# Side-chain replacements in a minibinder against a DUF1905 protein

The target is a DUF1905 domain-containing protein from an Actinomycetes bacterium, and the sequence used may be just one domain of it.

Target sequence: MDFSFSGEIWIFAGGGSWYFITLPHDLADEIQARSAGQTRGFGSIRVQAQIGTTTWSTSLFRDKKSASYILPLKKEVRLSQKLKAGQSVKVKFSLTEL

Its site combines strand residues, including Phe20, Phe61 and Ile70, with loops carrying Phe12, Gly14 to Gly16, Trp18 and Phe42.

Starting binder, 79 residues: NFLPASGTEESFERAVRRMRSPEQVVEVIRRLNLKETELFVRVLKKLLPEADLAQANMALVKYGVPKKKLKIFTRIVQQ

This is the structural model for those sequences.
């Protein structure tokens, strides 16, 4: 996988149970440059992501508040890797549409 | 145009396929009654990837969509 970072898992308050990790700003800048003109839907970027032994398809999307990208953690990944909010985890990913 | 012509599933599907931002989800939901909201959210779940649904949820909260509609959204999307 082309990229790696560590980040803290956080929950979006107000509405549902969305779990996210925010990319470091320097990596987010690189991803934005590499994906220029290749966004889908609401401006998301398709990725293949990995935490531990679990690999899954998802998308990064731009978060204006943090000036970065955020990566959603779907329930089956959280259950498989026993992930909890506040935990720092290593994430690997590759862009899938470039 | 991302605004649905009617409250039918087909009209909602055409609208969703033209959407380019989560704010457009907010604008449509504000115009729907509760029953139409339920159908529209089922269409969103069918057609949008998880990242777009997450963005829509965040926009619904940011722009203060009524709690009854937000509950419909979260229950259907996170079934």
């Amino acid at each position: 996988m082309d990229f790696s970072f560590s980040g803290e898992i956080w929950i979006f308050a107000g509405g549902g149970s969305w779990y996210f990790i925010t990319l470091p700003h320097d990596l987010a800048d690189e991803i934005q440059a590499r994906s220029a003109g290749q966004t889908r839907g609401f401006g998301s970027i398709r990725v293949q992501a990995q935490i531990g032994t679990t690999t899954w398809s998802t998308s990064l999307f731009r978060d204006k508040k943090s000036a970065s990208y955020i990566l959603p953690l779907k329930k089956e990944v959280r259950l498989s890797q026993k992930l909890k909010a506040g935990q720092s985890v290593k994430v690997k990913f590759s862009l899938t549409e470039l | 145009n991302f605004l649905p012509a009617s409250g039918t599933e087909e009209s909602f599907e055409r609208a969703v396929r033209r959407m380019r931002s989560p704010e457009q989800v907010v604008e449509v939901i504000r115009r729907l009654n509760l029953k139409e909201t339920e159908l529209f959210v089922r269409v969103l779940k069918k057609l949008l990837p998880e990242a777009d649904l997450a963005q829509a949820n965040m926009a619904l909260v940011k722009y203060g969509v009524p709690k009854k509609k937000l509950k419909i959204f979260t229950r259907i999307v996170q079934q």

The binder meets this site mainly through helix 4, with further contacts from helices 2 and 5 and from loops. All structures and effects described here are inferred by computation, not measured. Each step replaces binder residues in the reference, meaning the best design so far.

## Step 1: Leucine in place of Pro22 and Glu50, isoleucine in place of Met58

Do these replacements disrupt the binder's association with the target?

Result: Yes, association is predicted to be severely disrupted. In the reference, Pro22 touches the target's Phe42, Glu50 its Trp18, and Met58 its Phe12, Phe20, Phe61 and Ile70. The variant cannot be placed reliably, so its contacts are unknown and no single replacement can be blamed.

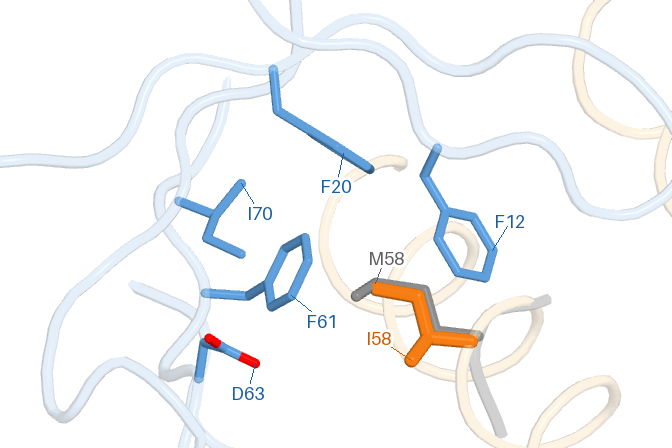
Isoleucine (orange) in place of Met58 (gray), with the target's Phe12, Phe20, Phe61 and Ile70 in blue. Here and below, any dashes link polar atoms that lie close in one sampled model; a bond that most other predictions lack is treated as absent in the text.

## Step 2: Isoleucine in place of Ala51

Is this a help, a hindrance, or neither for binding?

Result: A large predicted hindrance. Ala51, in helix 4, rests on the target's Phe61. Isoleucine also reaches Ser59 and Pro72, but the binder's Ala54 loses the target's Phe20 and Phe61. The extra bulk probably props the helix away from the surface.

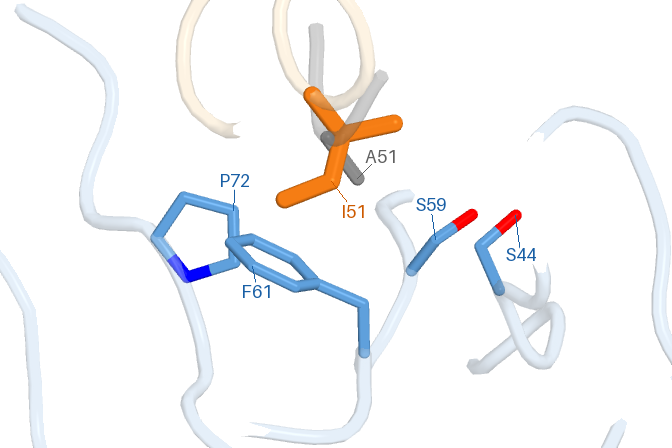
Isoleucine in place of Ala51, with the target's Ser59, Phe61 and Pro72.

## Step 3: Tyrosine in place of Ala54

Does this variant bind more tightly than the reference?

Result: No, far less tightly in the prediction. Ala54 sits against the target's Trp18, Phe20 and Phe61. Tyrosine keeps these and adds Pro72, while the binder's Gln78 gains the target's Trp18. However, the binder's Met58 loses the target's Phe20, suggesting that the ring crowds a snug spot.

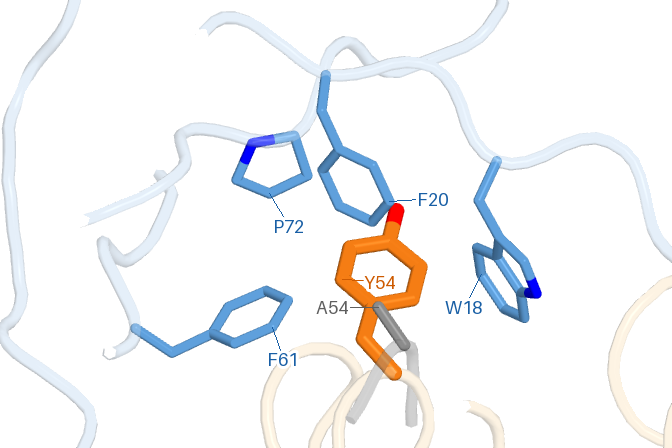
Tyrosine in place of Ala54, with the target's Trp18, Phe20, Phe61 and Pro72.

## Step 4: Asparagine in place of Ser21 and Leu70, alanine in place of Pro22

Do these replacements disrupt association?

Result: No, predicted association is essentially unaffected. Before and after, binder position 21 grazes the target's Phe42 and position 70 skims its Gly14 and Gly15. Alanine preserves proline's contact with Phe42, which may be all that is needed there. The reference stays.

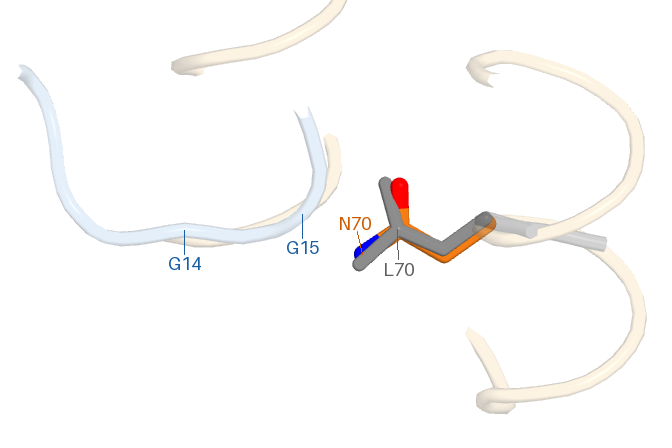
Asparagine in place of Leu70, with the target's Gly14 and Gly15.

## Step 5: Glutamine in place of Asn57

What is the verdict: help, hindrance, or neither?

Result: A predicted hindrance. Asn57, in helix 4, lies against the target's Trp18 and hydrogen bonds to it. Glutamine does both and adds a bond to the backbone of the target's Gly14, so the contacts do not explain the decline.

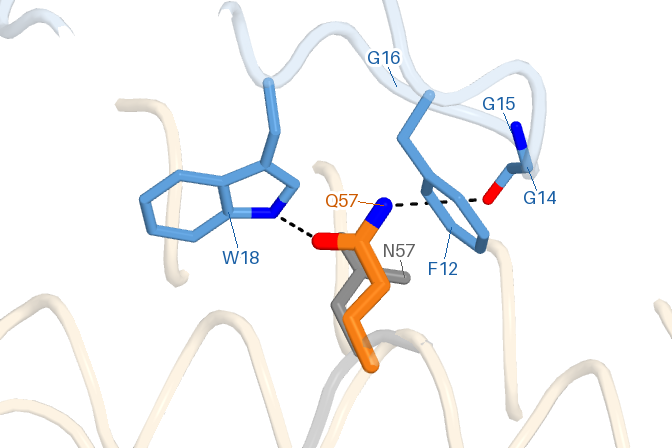
Glutamine in place of Asn57, with the target's Gly14 and Trp18.

## Step 6: Tyrosine in place of Arg20, aspartate in place of Glu50, phenylalanine in place of Val77

Does this variant bind more tightly than the reference?

Result: No, it is expected to bind far less tightly. Binder position 20 remains marginal, but the shorter aspartate only brushes the target's Trp18, and phenylalanine loses valine's hold on that ring. The binder's Gln78 lets go of the target's Gly16 and Ser17, and Met58 loses the target's Ile70. This step cannot apportion the damage.

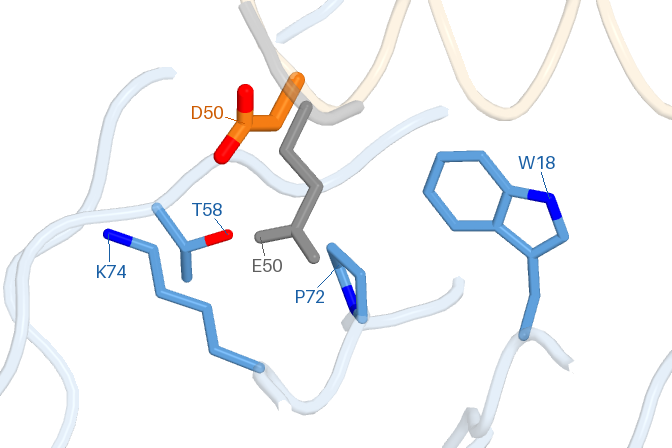
Aspartate in place of Glu50, with the target's Trp18 and Lys74.

## Step 7: Phenylalanine in place of Asn57

Does this replacement disrupt association?

Result: No, association is predicted to be promoted. Phenylalanine gives up the hydrogen bond to the target's Trp18 but lies against Phe12, Gly15, Gly16 and Trp18. Glycines leave their backbone exposed to a flat ring, and this broader packing plausibly outweighs the lost bond and a few contacts shed elsewhere. This variant becomes the reference.

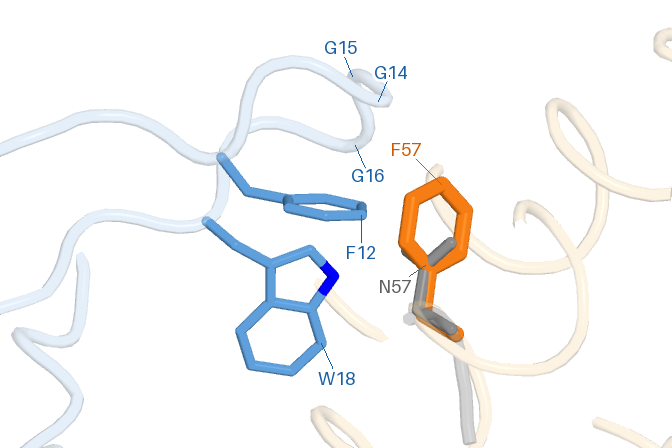
Phenylalanine in place of Asn57, with the target's Phe12, Gly15, Gly16 and Trp18.

## Step 8: Asparagine in place of Thr74

Does this help binding, hinder it, or neither?

Result: Neither, really, by prediction. Thr74, in helix 5, touches the target's Gly16. Asparagine keeps that contact and hydrogen bonds to the target's Trp18, perhaps merely replacing bonds to water. The replacement is not kept.

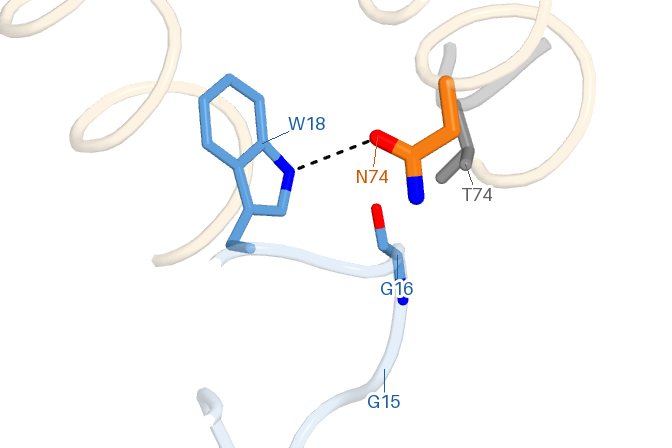
Asparagine in place of Thr74, with the target's Gly16 and Trp18.

## Step 9: Threonine in place of Asp52

Does this variant bind more tightly than the reference?

Result: No, less tightly in the prediction. In the reference, Asp52 of helix 4 touches the target's Gly41 and Phe42 and hydrogen bonds to Ser44 and the Phe42 backbone. Threonine keeps only the Phe42 packing, while the binder's Gln55 takes over the backbone bond. The binder's Leu48, Glu50 and Ala51 each lose a contact, so branching near the backbone may unsettle this end of the helix.

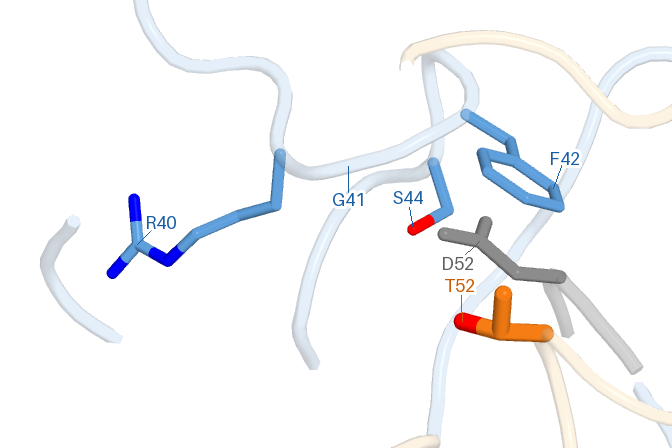
Threonine in place of Asp52, with the target's Gly41, Phe42 and Ser44.

## Step 10: Tryptophan in place of Leu53

Does this replacement disrupt association?

Result: Yes, the predicted disruption is severe. Leu53, in helix 4, leans on the target's Trp18, which the new tryptophan hardly reaches. The binder's Phe57 and Gln78 both lose the target's Gly16. Despite new contacts from the binder's Phe57 and Phe73, the bulky ring seems to disturb the fit along the glycine loop.

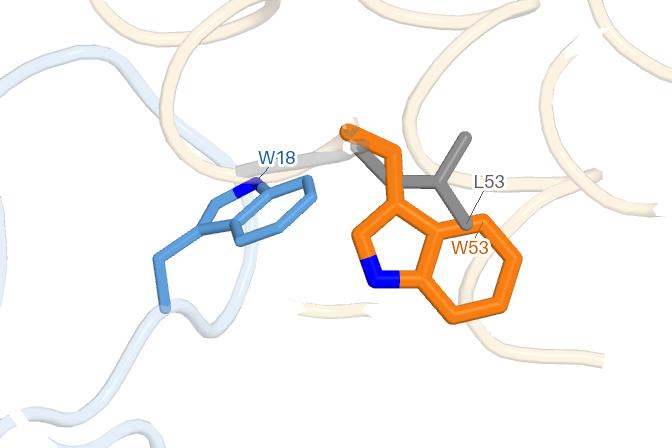
Tryptophan in place of Leu53, with the target's Trp18.

## Step 11: Isoleucine in place of Arg20

Is this a help, a hindrance, or neither?

Result: Neither, as computed. Both side chains at this binder loop position only graze the target's Gly41 and Phe42, so the charge seems dispensable. The reference stays.

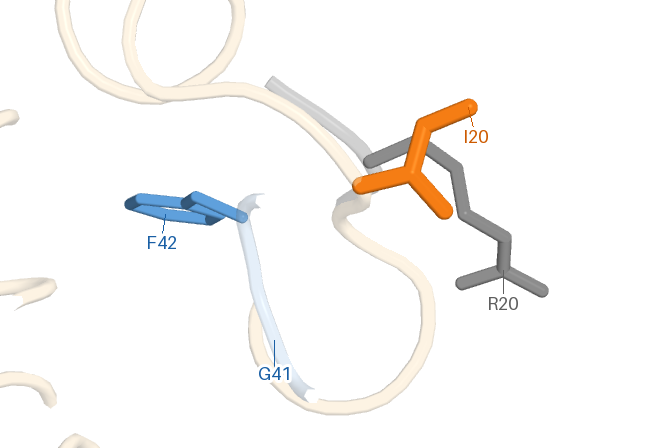
Isoleucine in place of Arg20, with the target's Gly41 and Phe42.

## Step 12: Asparagine in place of Ser21

Does this variant bind more tightly than the reference?

Result: No, about as tightly in the prediction. Both polar residues sit at the fringe of the interface, scarcely meeting the target's Phe42, which probably explains the indifference. The replacement is not kept.

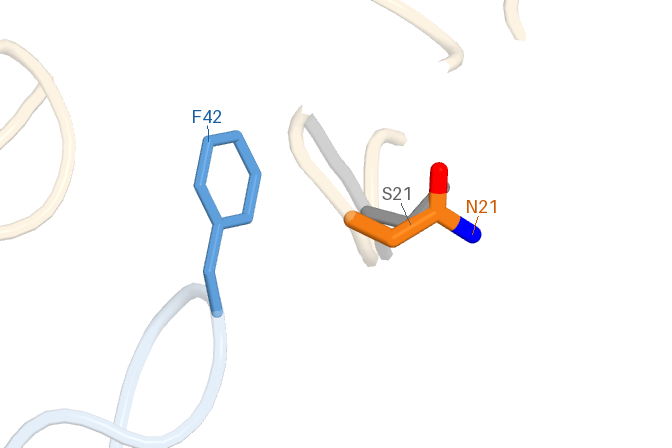
Asparagine in place of Ser21, with the target's Phe42.

## Step 13: Asparagine in place of Asp52

Does this replacement disrupt association?

Result: No, predicted association is promoted. Asparagine stays against the target's Phe42 but loses Gly41 and both hydrogen bonds. The binder's Gln55 bonds to the Phe42 backbone and Met58 regains the target's Ile70, although the binder's Lys62 nears the like-charged target Lys64.

Threonine also removed the charge and produced those two gains, so they cannot be the whole explanation. Asparagine retains aspartate's shape and spares the binder's Leu48 and Ala51 contacts, which may be the difference. This variant becomes the reference.

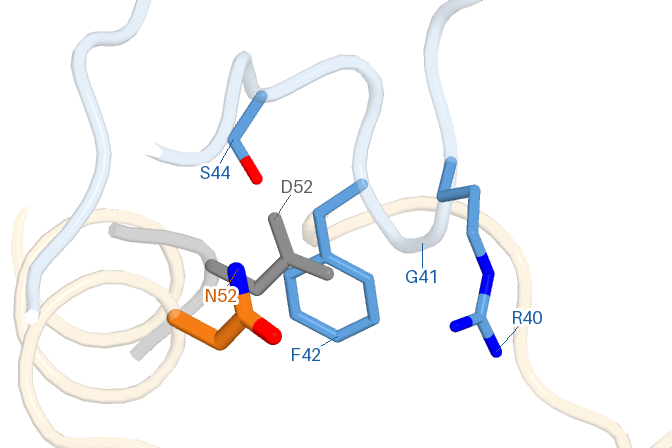
Asparagine in place of Asp52, with the target's Gly41, Phe42 and Ser44.

## Step 14: Phenylalanine in place of Val77

What is the verdict for binding: help, hindrance, or neither?

Result: A large predicted hindrance. Like valine, phenylalanine at this helix 5 position touches the target's Trp18. But the binder's Glu50 and Leu53 lose that ring, and Phe57 loses the target's Gly16. The larger side chain probably displaces its neighbors, and it may have contributed to the decline in step 6.

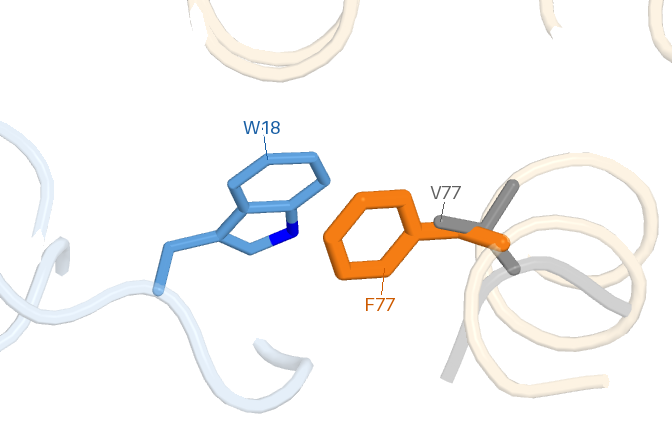
Phenylalanine in place of Val77, with the target's Trp18.

## Step 15: Isoleucine in place of Val65

Does this variant bind more tightly than the reference?

Result: No, it is expected to bind less tightly. Neither residue at this binder loop position makes lasting contact with the target, yet the binder's Glu50 and Leu53 lose the target's Trp18. The effect appears indirect, perhaps through the binder's own packing.

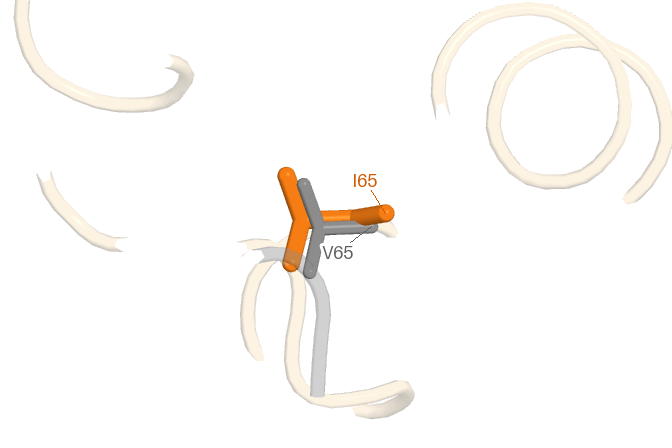
Isoleucine in place of Val65, with no target residue near enough to draw.

## Step 16: Aspartate in place of Gln24, tyrosine in place of Glu50, asparagine in place of Thr74

Do these replacements disrupt association?

Result: No, association is predicted to be promoted. Binder position 24 stays off the interface. Tyrosine keeps glutamate's contacts with the target's Trp18 and Lys74 and adds Pro72, a natural partner for an aromatic ring. Asparagine again bonds to Trp18. The binder's Phe73 gains that ring as Leu53 loses it, and Phe57 loses the target's Gly16.

Asparagine alone was neutral on an earlier reference, which makes tyrosine a plausible contributor, but no variant isolates it. All three are carried into the new reference.

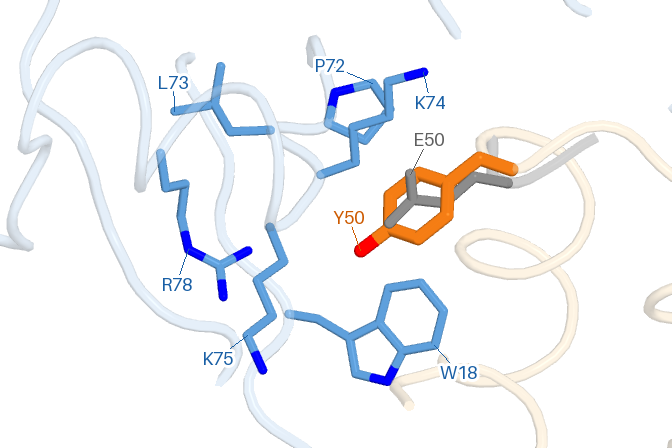
Tyrosine in place of Glu50, with the target's Trp18, Pro72 and Lys74.

## Step 17: Proline in place of Leu53

Is this a help, a hindrance, or neither?

Result: A large predicted hindrance. Leu53 now only brushes the target's Trp18, yet the variant has no dependable placement. Proline lacks a backbone amide hydrogen and may distort helix 4.

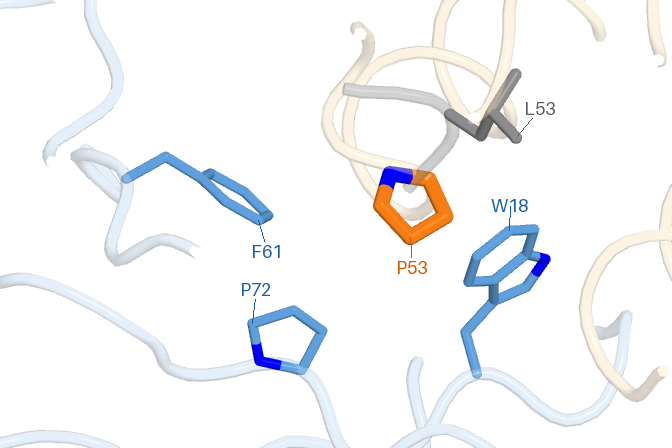
Proline in place of Leu53, laid onto the earlier design's pose, with the target's Trp18, Phe61 and Pro72.

## Step 18: Tyrosine in place of Ala54

Does this variant bind more tightly than the current reference?

Result: No, far less tightly in the prediction. Ala54 still nestles against the target's Trp18, Phe20 and Phe61. With tyrosine, the binding arrangement is too uncertain to describe, consistent with the crowding inferred in step 3.

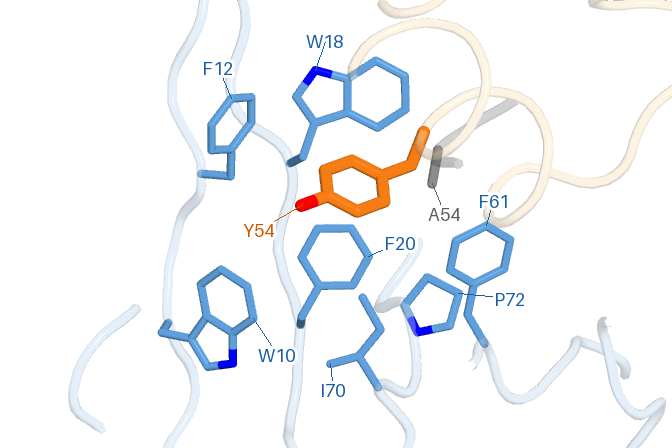
Tyrosine in place of Ala54, with target residues including Trp18, Phe20 and Phe61.

## Step 19: Valine in place of Ala54

Does this replacement disrupt association?

Result: Yes, predicted association is severely disrupted. Valine touches the same target rings as alanine, but the binder's Met58 loses the target's Phe20, as in step 3. Even this modest enlargement appears too much.

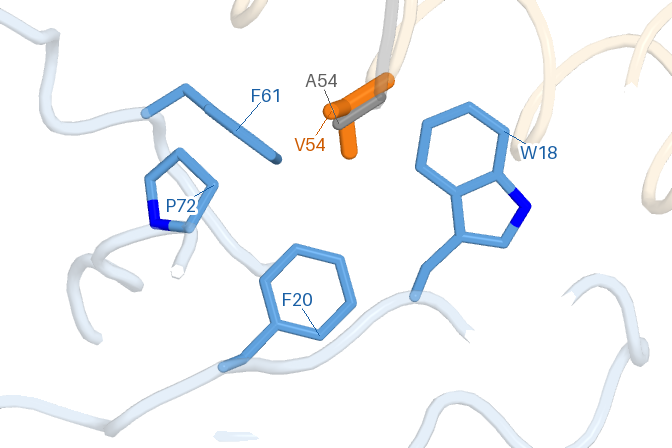
Valine in place of Ala54, with the target's Trp18, Phe20 and Phe61.

## The resulting design

The best design comes from step 16. It carries Asp24, Tyr50, Asn52, Phe57 and Asn74, and its predicted interface is confident and far better than the starting one.

Final sequence: NFLPASGTEESFERAVRRMRSPEDVVEVIRRLNLKETELFVRVLKKLLPYANLAQAFMALVKYGVPKKKLKIFNRIVQQ

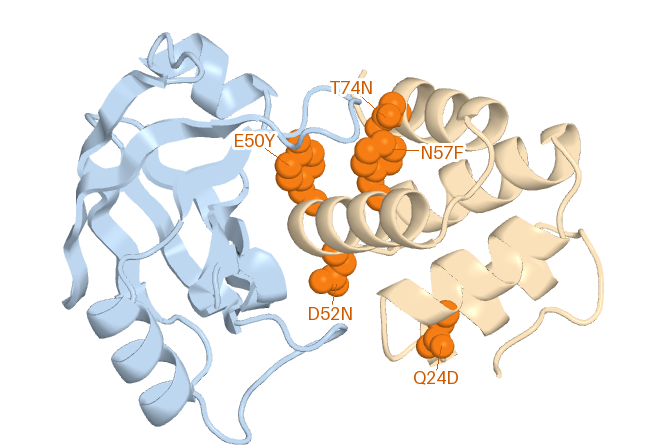
The final complex, with the target pale blue, the binder pale orange and side chains that differ from the start as orange spheres.

## What this target wants from a binder

The predictions favor a helix seated closely on the target's aromatic patch. Binder positions 51 and 54 do best with alanine, apparently letting Met58 reach the target's Phe12, Phe20, Phe61 and Ile70. Binder position 57 favors phenylalanine over an amide, lying against the target's Phe12, Gly15 and Trp18.

Beside the target's Phe42, asparagine is preferred at binder position 52. In the final model it hydrogen bonds to the target's Ser44, while the binder's Gln55 bonds to the Phe42 backbone. Around the target's Trp18, the favored design places Tyr50, Phe73, Asn74, Val77 and Gln78, though tyrosine's own contribution is unproven. Binder positions 20 and 21 appear tolerant.

The predictions argue against extra bulk at binder positions 51, 53, 54 and 77, proline at 53, threonine at 52 and isoleucine at 65. An added contact or hydrogen bond is no guarantee of better predicted binding, especially when neighboring residues lose theirs.